The target is NAD(+) diphosphatase from Catenibacterium.

Target sequence: MFNSAVSALVLNPKKDKILLIQQYGHKDNILIAGYVKKGKNAKQALFREIKEETGLTISSYEFNDNEYYARTNTYINKYIVVVEDELFHCNEEIDYAKWYDLKDAMNIIKPDSLAQELLRRYLYKREHNLVFTR

Starting minibinder sequence: DKDKEYAKKILERIKEALKNREEGREIVFVAKNKKRKKIIEDVIKENFPDHPFEKIKIELPDE

Modelled complex:
Amino acid sequence: MFNSAVSALVLNPKKDKILLIQQYGHKDNILIAGYVKKGKNAKQALFREIKEETGLTISSYEFNDNEYYARTNTYINKYIVVVEDELFHCNEEIDYAKWYDLKDAMNIIKPDSLAQELLRRYLYKREHNLVFTR
Amino acid sequence: DKDKEYAKKILERIKEALKNREEGREIVFVAKNKKRKKIIEDVIKENFPDHPFEKIKIELPDE
């Protein structure tokens, strides 16, 4: 039996900024993430985590992929999310959060993390899609 | 007035999604209520009549 979780690359409405957070006393800049509760699915967890932790409202989302993380026996469902408005608040689980320009984000996000890999893949796909849709 | 402004915003987001989509990938737009869902549907119908709807989905919350 394994745990299920979600991780969300959260973009502002213009899609030029990404939300990064710090939790549990750590100063690493990471993505919003959370476990899927018993009896719930990944989509429900995605909406719940973003709303409860930041008050943000999802305007669109896209499933990216999933990955098994053996260290915690966890199946992580990864999403790309665009929100309706940038105005957010942090609940008690978030120590710090900020919108960062996408151009700076690879230098700010926790190095060698699952979060950085998701960001790297997103930026690569976005640049190639722009070339292909010309 | 607010409906027209929403329609303009969502049109731009759909245009961007179509330009930046990966082949075979699906994007889901979340409409707060049935009125907004209808607006998104009408925007797609009016501006992208040849678009295959299977690549863009529209959901209400709690669906």
């Amino acid at each position: 039996m394994f745990n299920s979780a979600v991780s969300a690359l959260v973009l502002n409405p213009k899609k030029d900024k990404i939300l990064l957070i710090q939790q549990y006393g750590h100063k690493d800049n990471i993505l919003i993430a959370g476990y899927v509760k018993k009896g719930k699915n990944a989509k429900q967890a995605l909406f719940r985590e973003i709303k409860e932790e930041t008050g943000l409202t999802i305007s669109s989302y896209e499933f990216n992929d999933n990955e098994y993380y053996a260290r915690t026996n966890t199946y992580i469902n990864k999403y790309i999310v665009v929100v309706e408005d940038e105005l957010f608040h942090c609940n008690e689980e978030i120590d710090y959060a900020k919108w960062y320009d996408l151009k700076d984000a690879m230098n700010i996000i926790k190095p060698d993390s699952l979060a950085q890999e998701l960001l790297r893949r997103y930026l690569y796909k976005r640049e190639h899609n722009l070339v292909f849709t010309r | 007035d607010k409906d027209k402004e929403y329609a303009k915003k969502i049109l731009e987001r759909i245009k961007e999604a179509l330009k930046n989509r990966e082949e075979g990938r699906e994007i889901v737009f979340v409409a707060k209520n049935k009125k907004r869902k209808k607006i998104i549907e009408d925007v797609i119908k009016e501006n992208f009549p040849d678009h295959p709807f299977e690549k863009i989905k529209i959901e209400l919350p709690d669906e």

Every structure and effect described here is computed rather than measured, resting on how a structure prediction model rates the interface.

## Mutant 1

Lys19Arg + Arg36Met is expected to hurt, so the starting design remains the template, the best design so far, from which the next mutant is made. Binder Lys19, in helix 1, only grazes target Asn129, Leu130 and Thr133, and binder Arg36, in helix 2, brushes target Glu84. The mutant cannot be placed reliably on the target, and such faint contacts do not explain why.

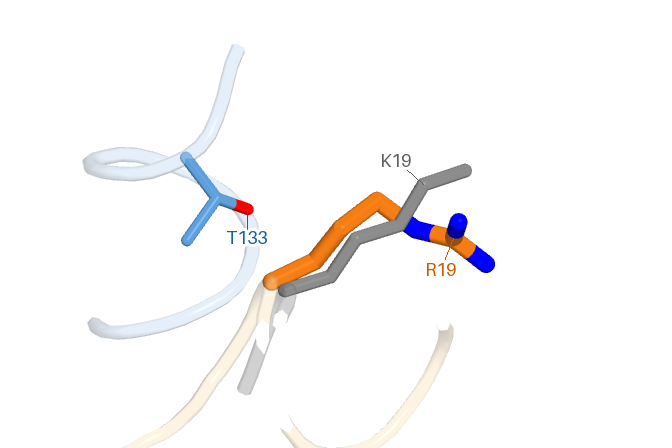
Lys19Arg, laid onto the template's pose, with the old side chain gray, the new one orange and target Thr133 blue. Only one of the repeated predictions is pictured each time, with dashes for its possible hydrogen bonds; the description keeps to bonds found in a majority of the models.

## Mutant 2

Glu16Gln + Arg36Asn is also expected to hurt and is dropped. Binder Glu16, in helix 1, rests against target Lys15, and glutamine keeps its shape while removing its charge. With position 36 changed too and no dependable pose to inspect, neither substitution can be singled out.

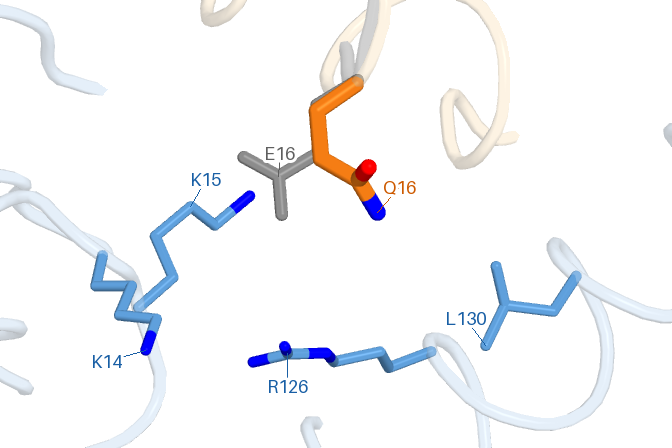
Glu16Gln on the template's pose, with target Lys14, Lys15, Arg126 and Leu130.

## Mutant 3

Glu16Gly + Arg21Ser is expected to hurt badly, and the template stands. Glycine removes the side chain that meets target Lys15 and may loosen helix 1. Binder Arg21, in a loop, hydrogen-bonds to target Asn129 through its backbone, which serine could also do, but the mutant's placement is too uncertain to tell.

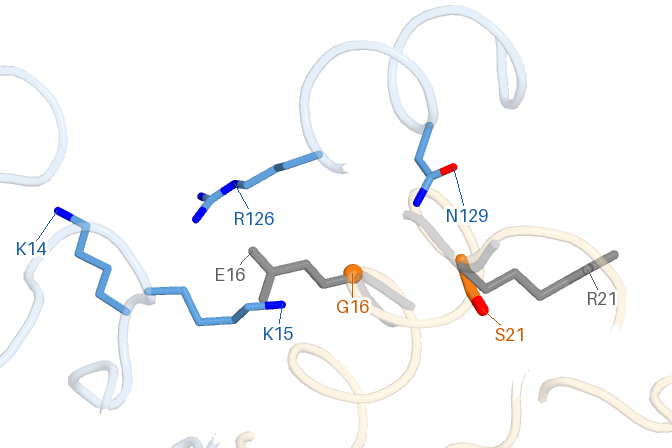
Glu16Gly + Arg21Ser on the template's pose, with target Lys14, Lys15, Arg126 and Asn129.

## Mutant 4

On its own, Lys32His is expected to hurt and is not kept. Binder Lys32 reaches from a loop to lie against target Glu84. Histidine is shorter and mostly uncharged, so it may suit this acidic neighbour less well, although no clear pose emerges to confirm that.

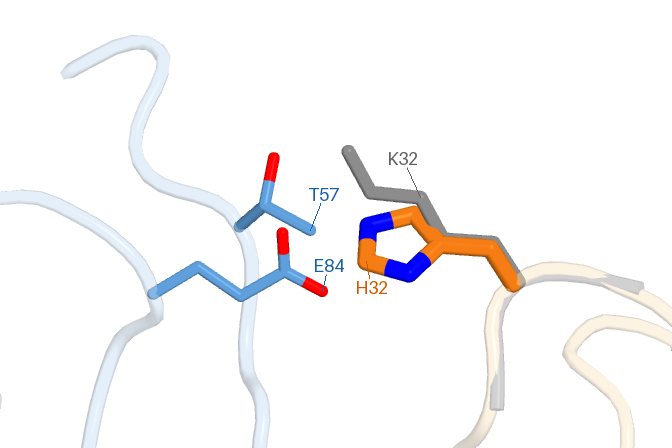
Lys32His on the template's pose, with target Thr57 and Glu84.

## Mutant 5

Ile10Lys + Arg25Lys is expected to help and becomes the template. In binder helix 1, Ile10 has no lasting target contact, whereas Lys10 hydrogen-bonds to target Ser59 and forms a salt bridge with target Glu84. One turn along, binder Arg13 now meets target Pro13 and engages both the charge and the backbone of Glu84.

In the binder's loop, Lys25 keeps arginine's hydrogen bond to the backbone of target Asn64. It gives up packing there and a salt bridge with target Glu62, but also sheds a close approach to the like charge of target Lys125. The network around Glu84 is a plausible source of the gain, though neither substitution is tested alone.

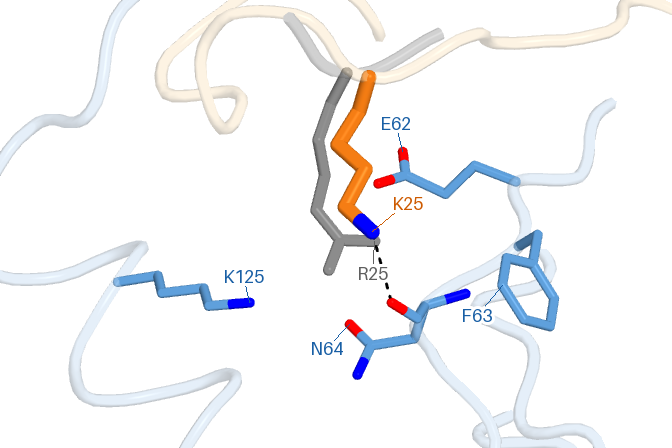
Arg25Lys with target Glu62, Phe63, Asn64 and Lys125.

## Mutant 6

Glu59Tyr is expected to hurt severely and is set aside. Binder Glu59, in strand 2, makes a salt bridge with target Lys43 and a hydrogen bond to target Tyr61. With tyrosine the binder finds no settled position, probably because a bulky, neutral ring cannot stand in for the carboxylate.

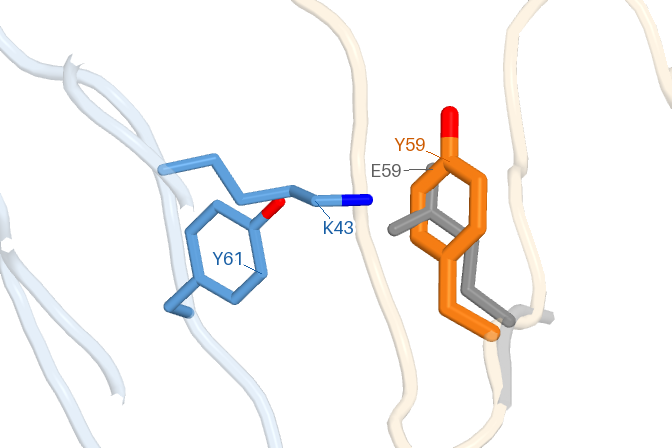
Glu59Tyr with target Lys43 and Tyr61.

## Mutant 7

Asp50Tyr + Pro61Tyr is expected to make little difference, so the template stays. Both positions lie in binder loops. Where Pro61 only skims target Phe47, Tyr61 lies against target Phe47, Thr57 and Ile58 and hydrogen-bonds to the Ile58 backbone. Tyr50, however, loses aspartate's salt bridge with target Arg134.

The pose also shifts: binder Glu16 pairs with target Lys15 and binder Lys19 meets target Thr133, while binder Arg13 leaves target Pro13 and Glu84. Gains and losses appear to cancel.

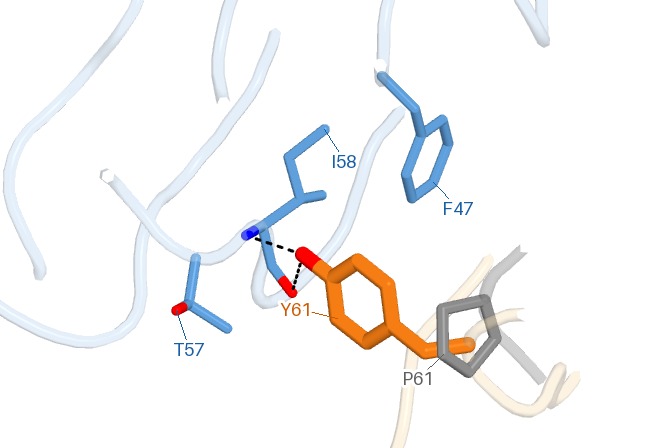
Pro61Tyr with target Phe47, Thr57 and Ile58.

## Mutant 8

Lys55Gly is expected to hurt and goes no further. Neither residue at this binder loop position touches the target consistently. Elsewhere, binder Ile27 loses its packing against target Ser60, while the backbone of binder Asn20 gains a hydrogen bond to target Asn129. Any effect is presumably indirect, perhaps through a more flexible loop.

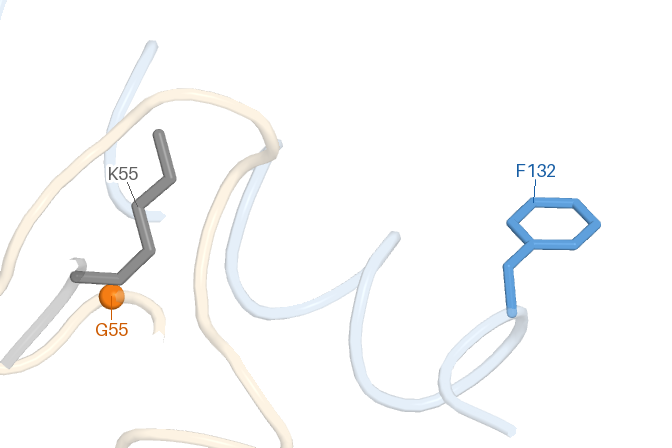
Lys55Gly with target Phe132.

## Mutant 9

Lys10Asp + Asp62Thr is expected to hurt greatly and is discarded. Binder Asp62, in a loop, has no regular target partner, whereas binder Lys10 holds target Ser59 and Glu84. Placing a negative charge near Glu84 is the likelier cause, but the substitutions come together and yield no trustworthy pose.

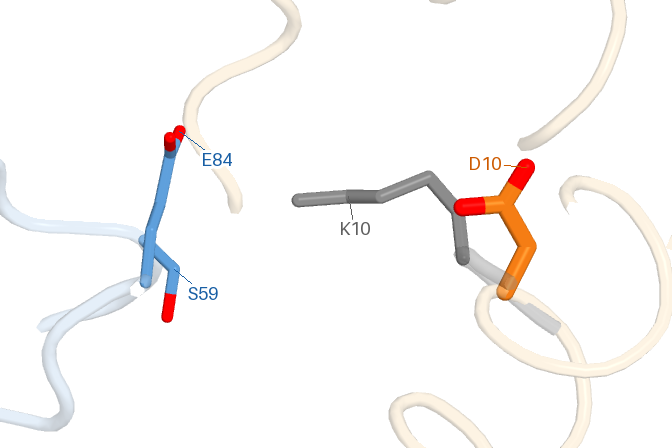
Lys10Asp with target Ser59 and Glu84.

## Mutant 10

Glu16Leu is expected to help, and it joins the template. Glutamate rests only on target Lys15, while leucine lies against both Lys14 and Lys15. Binder Asn20 also gains packing with target Leu130. Lysine carries its charge on a long hydrocarbon stem, and leucine may cover those stems better while favoring the helix. The earlier mutants with polar glutamine or glycine here fit that reading, though each carries another substitution.

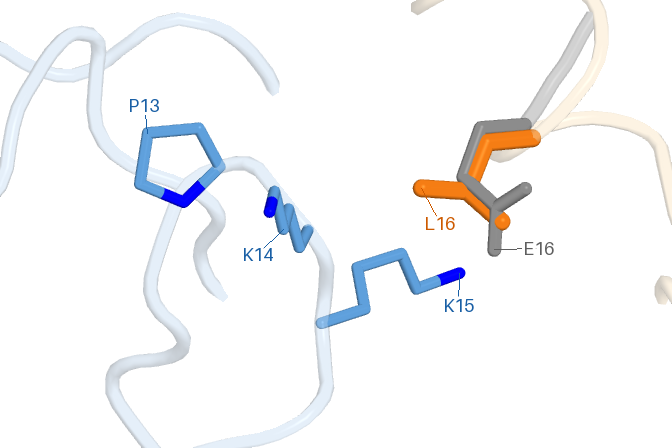
Glu16Leu with target Pro13, Lys14 and Lys15.

## Mutant 11

Ile27Val is expected to hurt, so isoleucine stays. In binder strand 1, Ile27 sits against target Ser60 and Glu62, which valine, a carbon smaller, hardly reaches. Among other rearrangements, binder Val30 loses target Ile58 and binder Glu22 approaches the like charge of target Glu62. The extra carbon may help seat the strand.

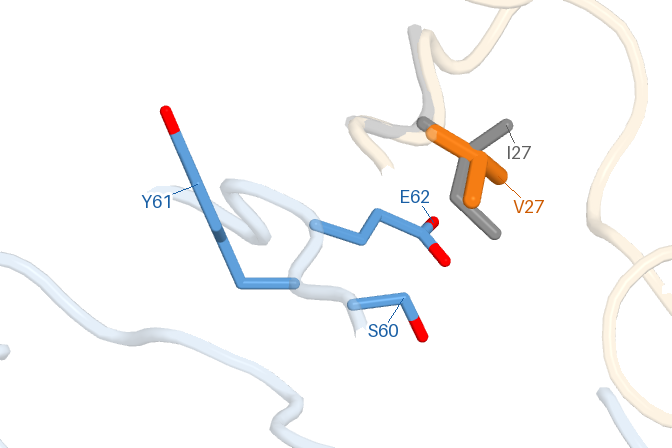
Ile27Val with target Ser60, Tyr61 and Glu62.

## Mutant 12

Lys19Glu + Asn20Asp is expected to have essentially no effect and is not adopted. Binder position 19 stays marginal with either charge. Next to it in helix 1, Asp20 keeps the backbone hydrogen bond to target Asn129 and trades packing with target Asn129 and Leu130 for salt bridges with target Lys15 and Arg126. These may be offset as binder Leu16 slips off target Lys15 and binder Ile27 off target Glu62.

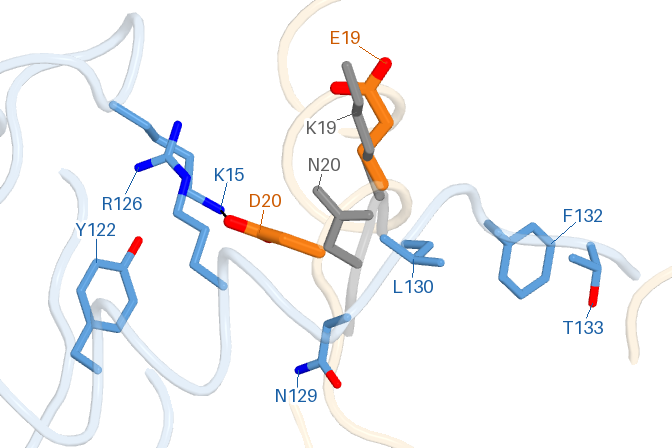
Lys19Glu + Asn20Asp with target residues including Lys15, Arg126, Asn129 and Leu130.

## Mutant 13

Arg13Ile + Asn20Glu is expected to hurt a great deal, leaving the template unchanged. The binder adopts a different pose, with its Ile13 against target Phe2, Tyr68 and Tyr75 and its Glu20 hydrogen-bonded to target Phe2 and Asn73. These replace the old contacts with target Pro13, Glu84, Asn129 and Leu130. Losing arginine's hold on Glu84 may release the original pose, though Glu20 could contribute.

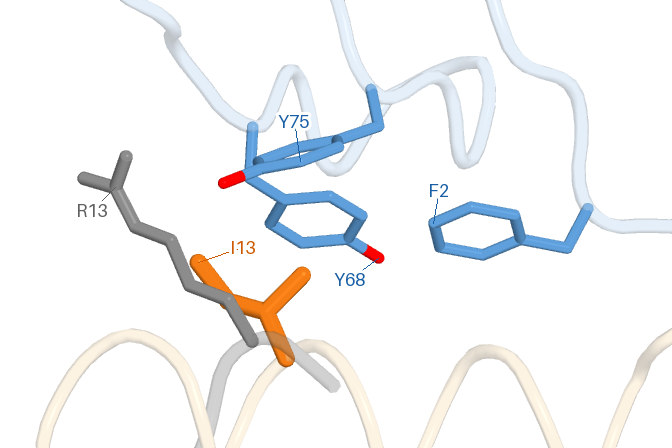
Arg13Ile, with the template laid onto the mutant's pose, beside target Phe2, Tyr68 and Tyr75.

## Mutant 14

Together, Asn20Asp + Arg21Gln are expected to help, and both enter the template. Binder Asp20 leaves asparagine's partners, target Asn129 and Leu130, and again bridges target Lys15 and Arg126, a basic pair well suited to a carboxylate. Binder position 21 exchanges a glancing contact with target Asn129 for equally light ones with Leu130, Val131 and Phe132, and binder Pro52 settles against target Phe132.

The same salt bridges bring no net gain in mutant 12, so they cannot take all the credit. Gln21 may contribute, or Glu19 may mask a benefit in that earlier pairing.

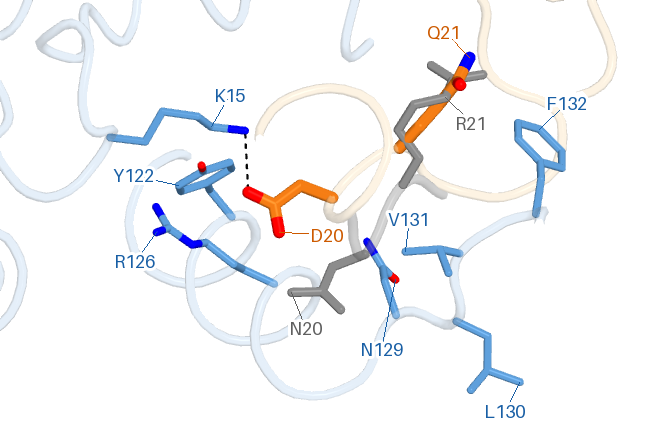
Asn20Asp + Arg21Gln with target residues including Lys15, Arg126, Asn129 and Phe132.

## Mutant 15

Arg13Met is expected to hurt sharply, and arginine is retained. Methionine preserves the packing against target Pro13 but cannot make the salt bridge or the hydrogen bond to target Glu84. The pose shifts, and binder Asp20 loses target Arg126, although binder Glu23 picks up target Asn129. This single substitution suggests that packing at position 13 is not enough without arginine's charged tip.

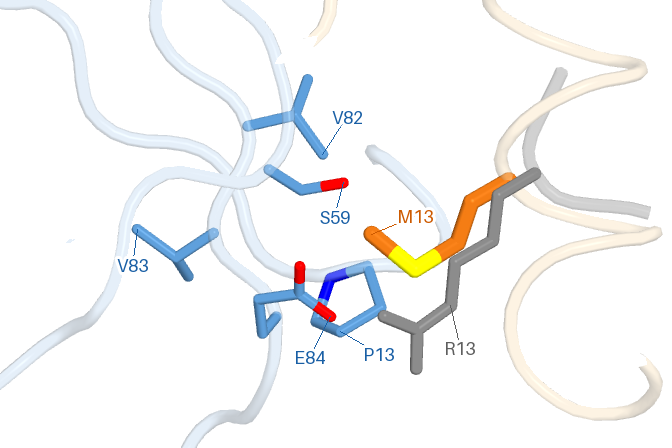
Arg13Met with target Pro13, Ser59, Val82, Val83 and Glu84.

## Mutant 16

Tried on the current template, Glu59Tyr is again expected to hurt severely and is rejected. It removes the carboxylate that links the binder to target Lys43 and Tyr61, and the pose becomes uncertain. The newer contacts on binder helix 1 apparently cannot compensate.

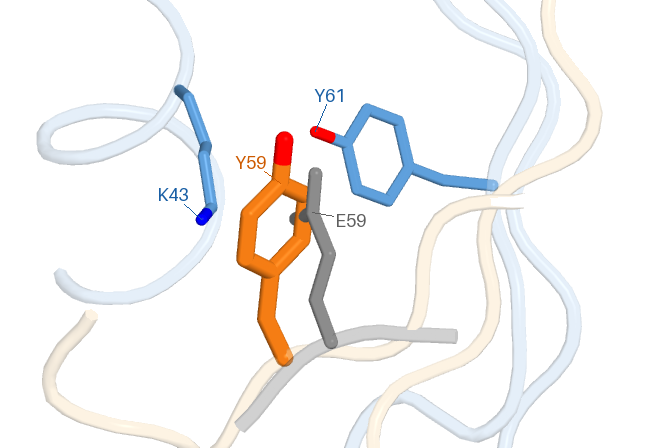
Glu59Tyr beside target Lys43 and Tyr61.

## Mutant 17

Lys19Glu + Glu59Tyr is expected to hurt heavily, so the template holds. Binder Lys19 merely brushes target Val131, and the mutant has no reliable placement. Tyrosine at binder position 59 is enough to account for this, so little is learned about Glu19.

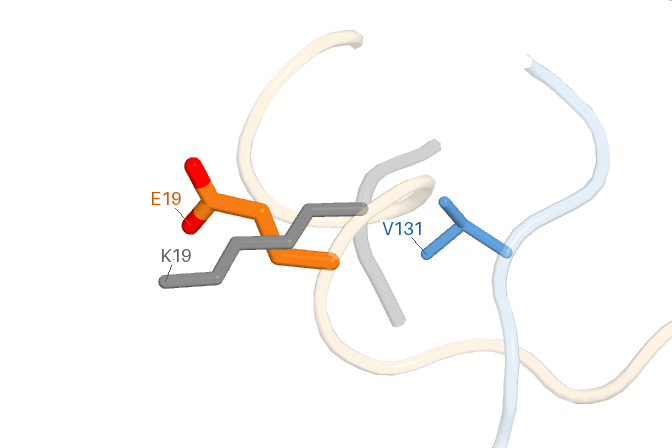
Lys19Glu on the template's pose, with target Val131.

## Mutant 18

Ile27Val + Glu59Tyr is likewise expected to hurt greatly and is not carried forward. It shortens a binder side chain near target Ser60 and removes the partner of target Lys43, leaving no convincing pose. Each substitution is unfavorable alone in earlier mutants, and their shares here cannot be separated.

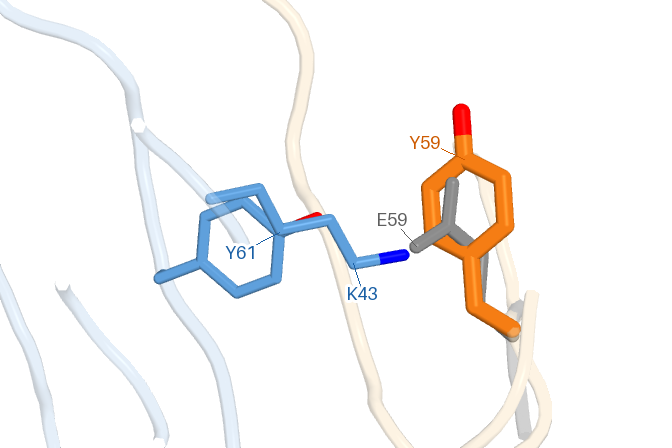
Glu59Tyr on the template's pose, with target Lys43 and Tyr61.

## Mutant 19

By itself on this template, Ile27Val is expected to hurt badly and is dropped. Binder Ile27 now makes only light contact with target Ser60 and Tyr61, yet with valine the binder has no assured position. The contacts do not explain so large an effect; isoleucine may support the binder's own fold or the seating of its strand.

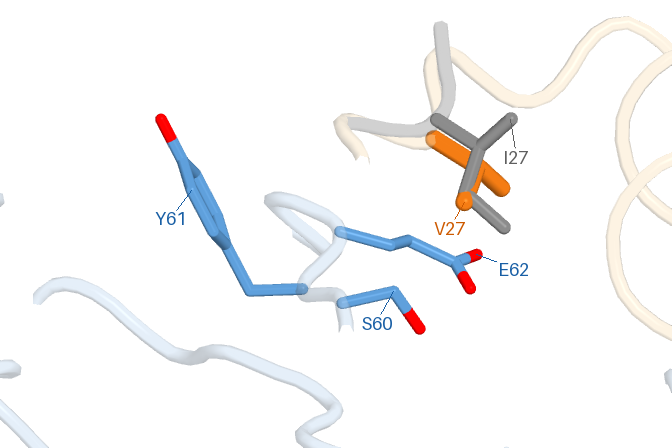
Ile27Val beside target Ser60, Tyr61 and Glu62.

## The final design

The best design is mutant 14, which carries Ile10Lys + Glu16Leu + Asn20Asp + Arg21Gln + Arg25Lys. Its interface is confidently modelled and predicted to be far better than that of the starting design.

Final sequence: DKDKEYAKKKLERIKLALKDQEEGKEIVFVAKNKKRKKIIEDVIKENFPDHPFEKIKIELPDE

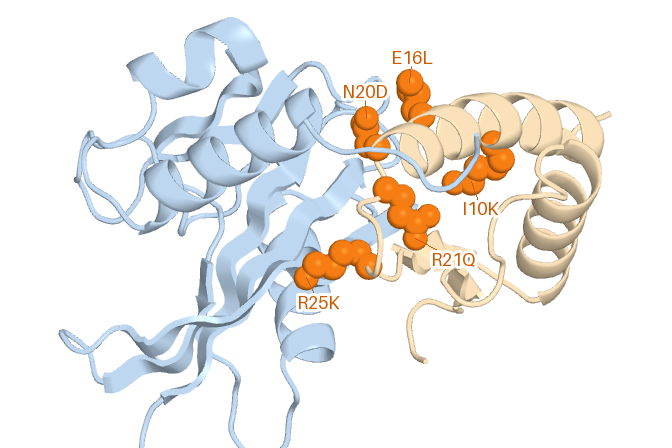
The final complex, with the target pale blue, the binder pale orange and side chains that differ from the start as orange spheres.

## What the target wants

The predictions favor a binder that pairs a strand with the target's. Binder Val28 and Val30 make backbone hydrogen bonds with target Tyr61 and Ser59, respectively, and with binder Phe29 they lay nonpolar side chains over that strand and target Phe47. These positions are never varied, so the case for them is structural only.

Around this strand, the predictions favor matched charges: binder Lys10 and Arg13 toward target Glu84, binder Glu59 toward target Lys43 and Tyr61, and binder Asp20, in company with Gln21, toward target Lys15 and Arg126. Single substitutions support Arg13 and Glu59, while Lys10 and Asp20 rest on paired ones. Charge matching has its limits, since at binder position 16 leucine is preferred to glutamate even beside the target's lysines.

In the binder, the predictions argue against losing arginine's charged tip at 13, tyrosine at 59, histidine at 32 and, less certainly, an acid at 10. They also disfavor trimming Ile27 to valine or Lys55 to glycine, even though those residues make little or no contact with the target.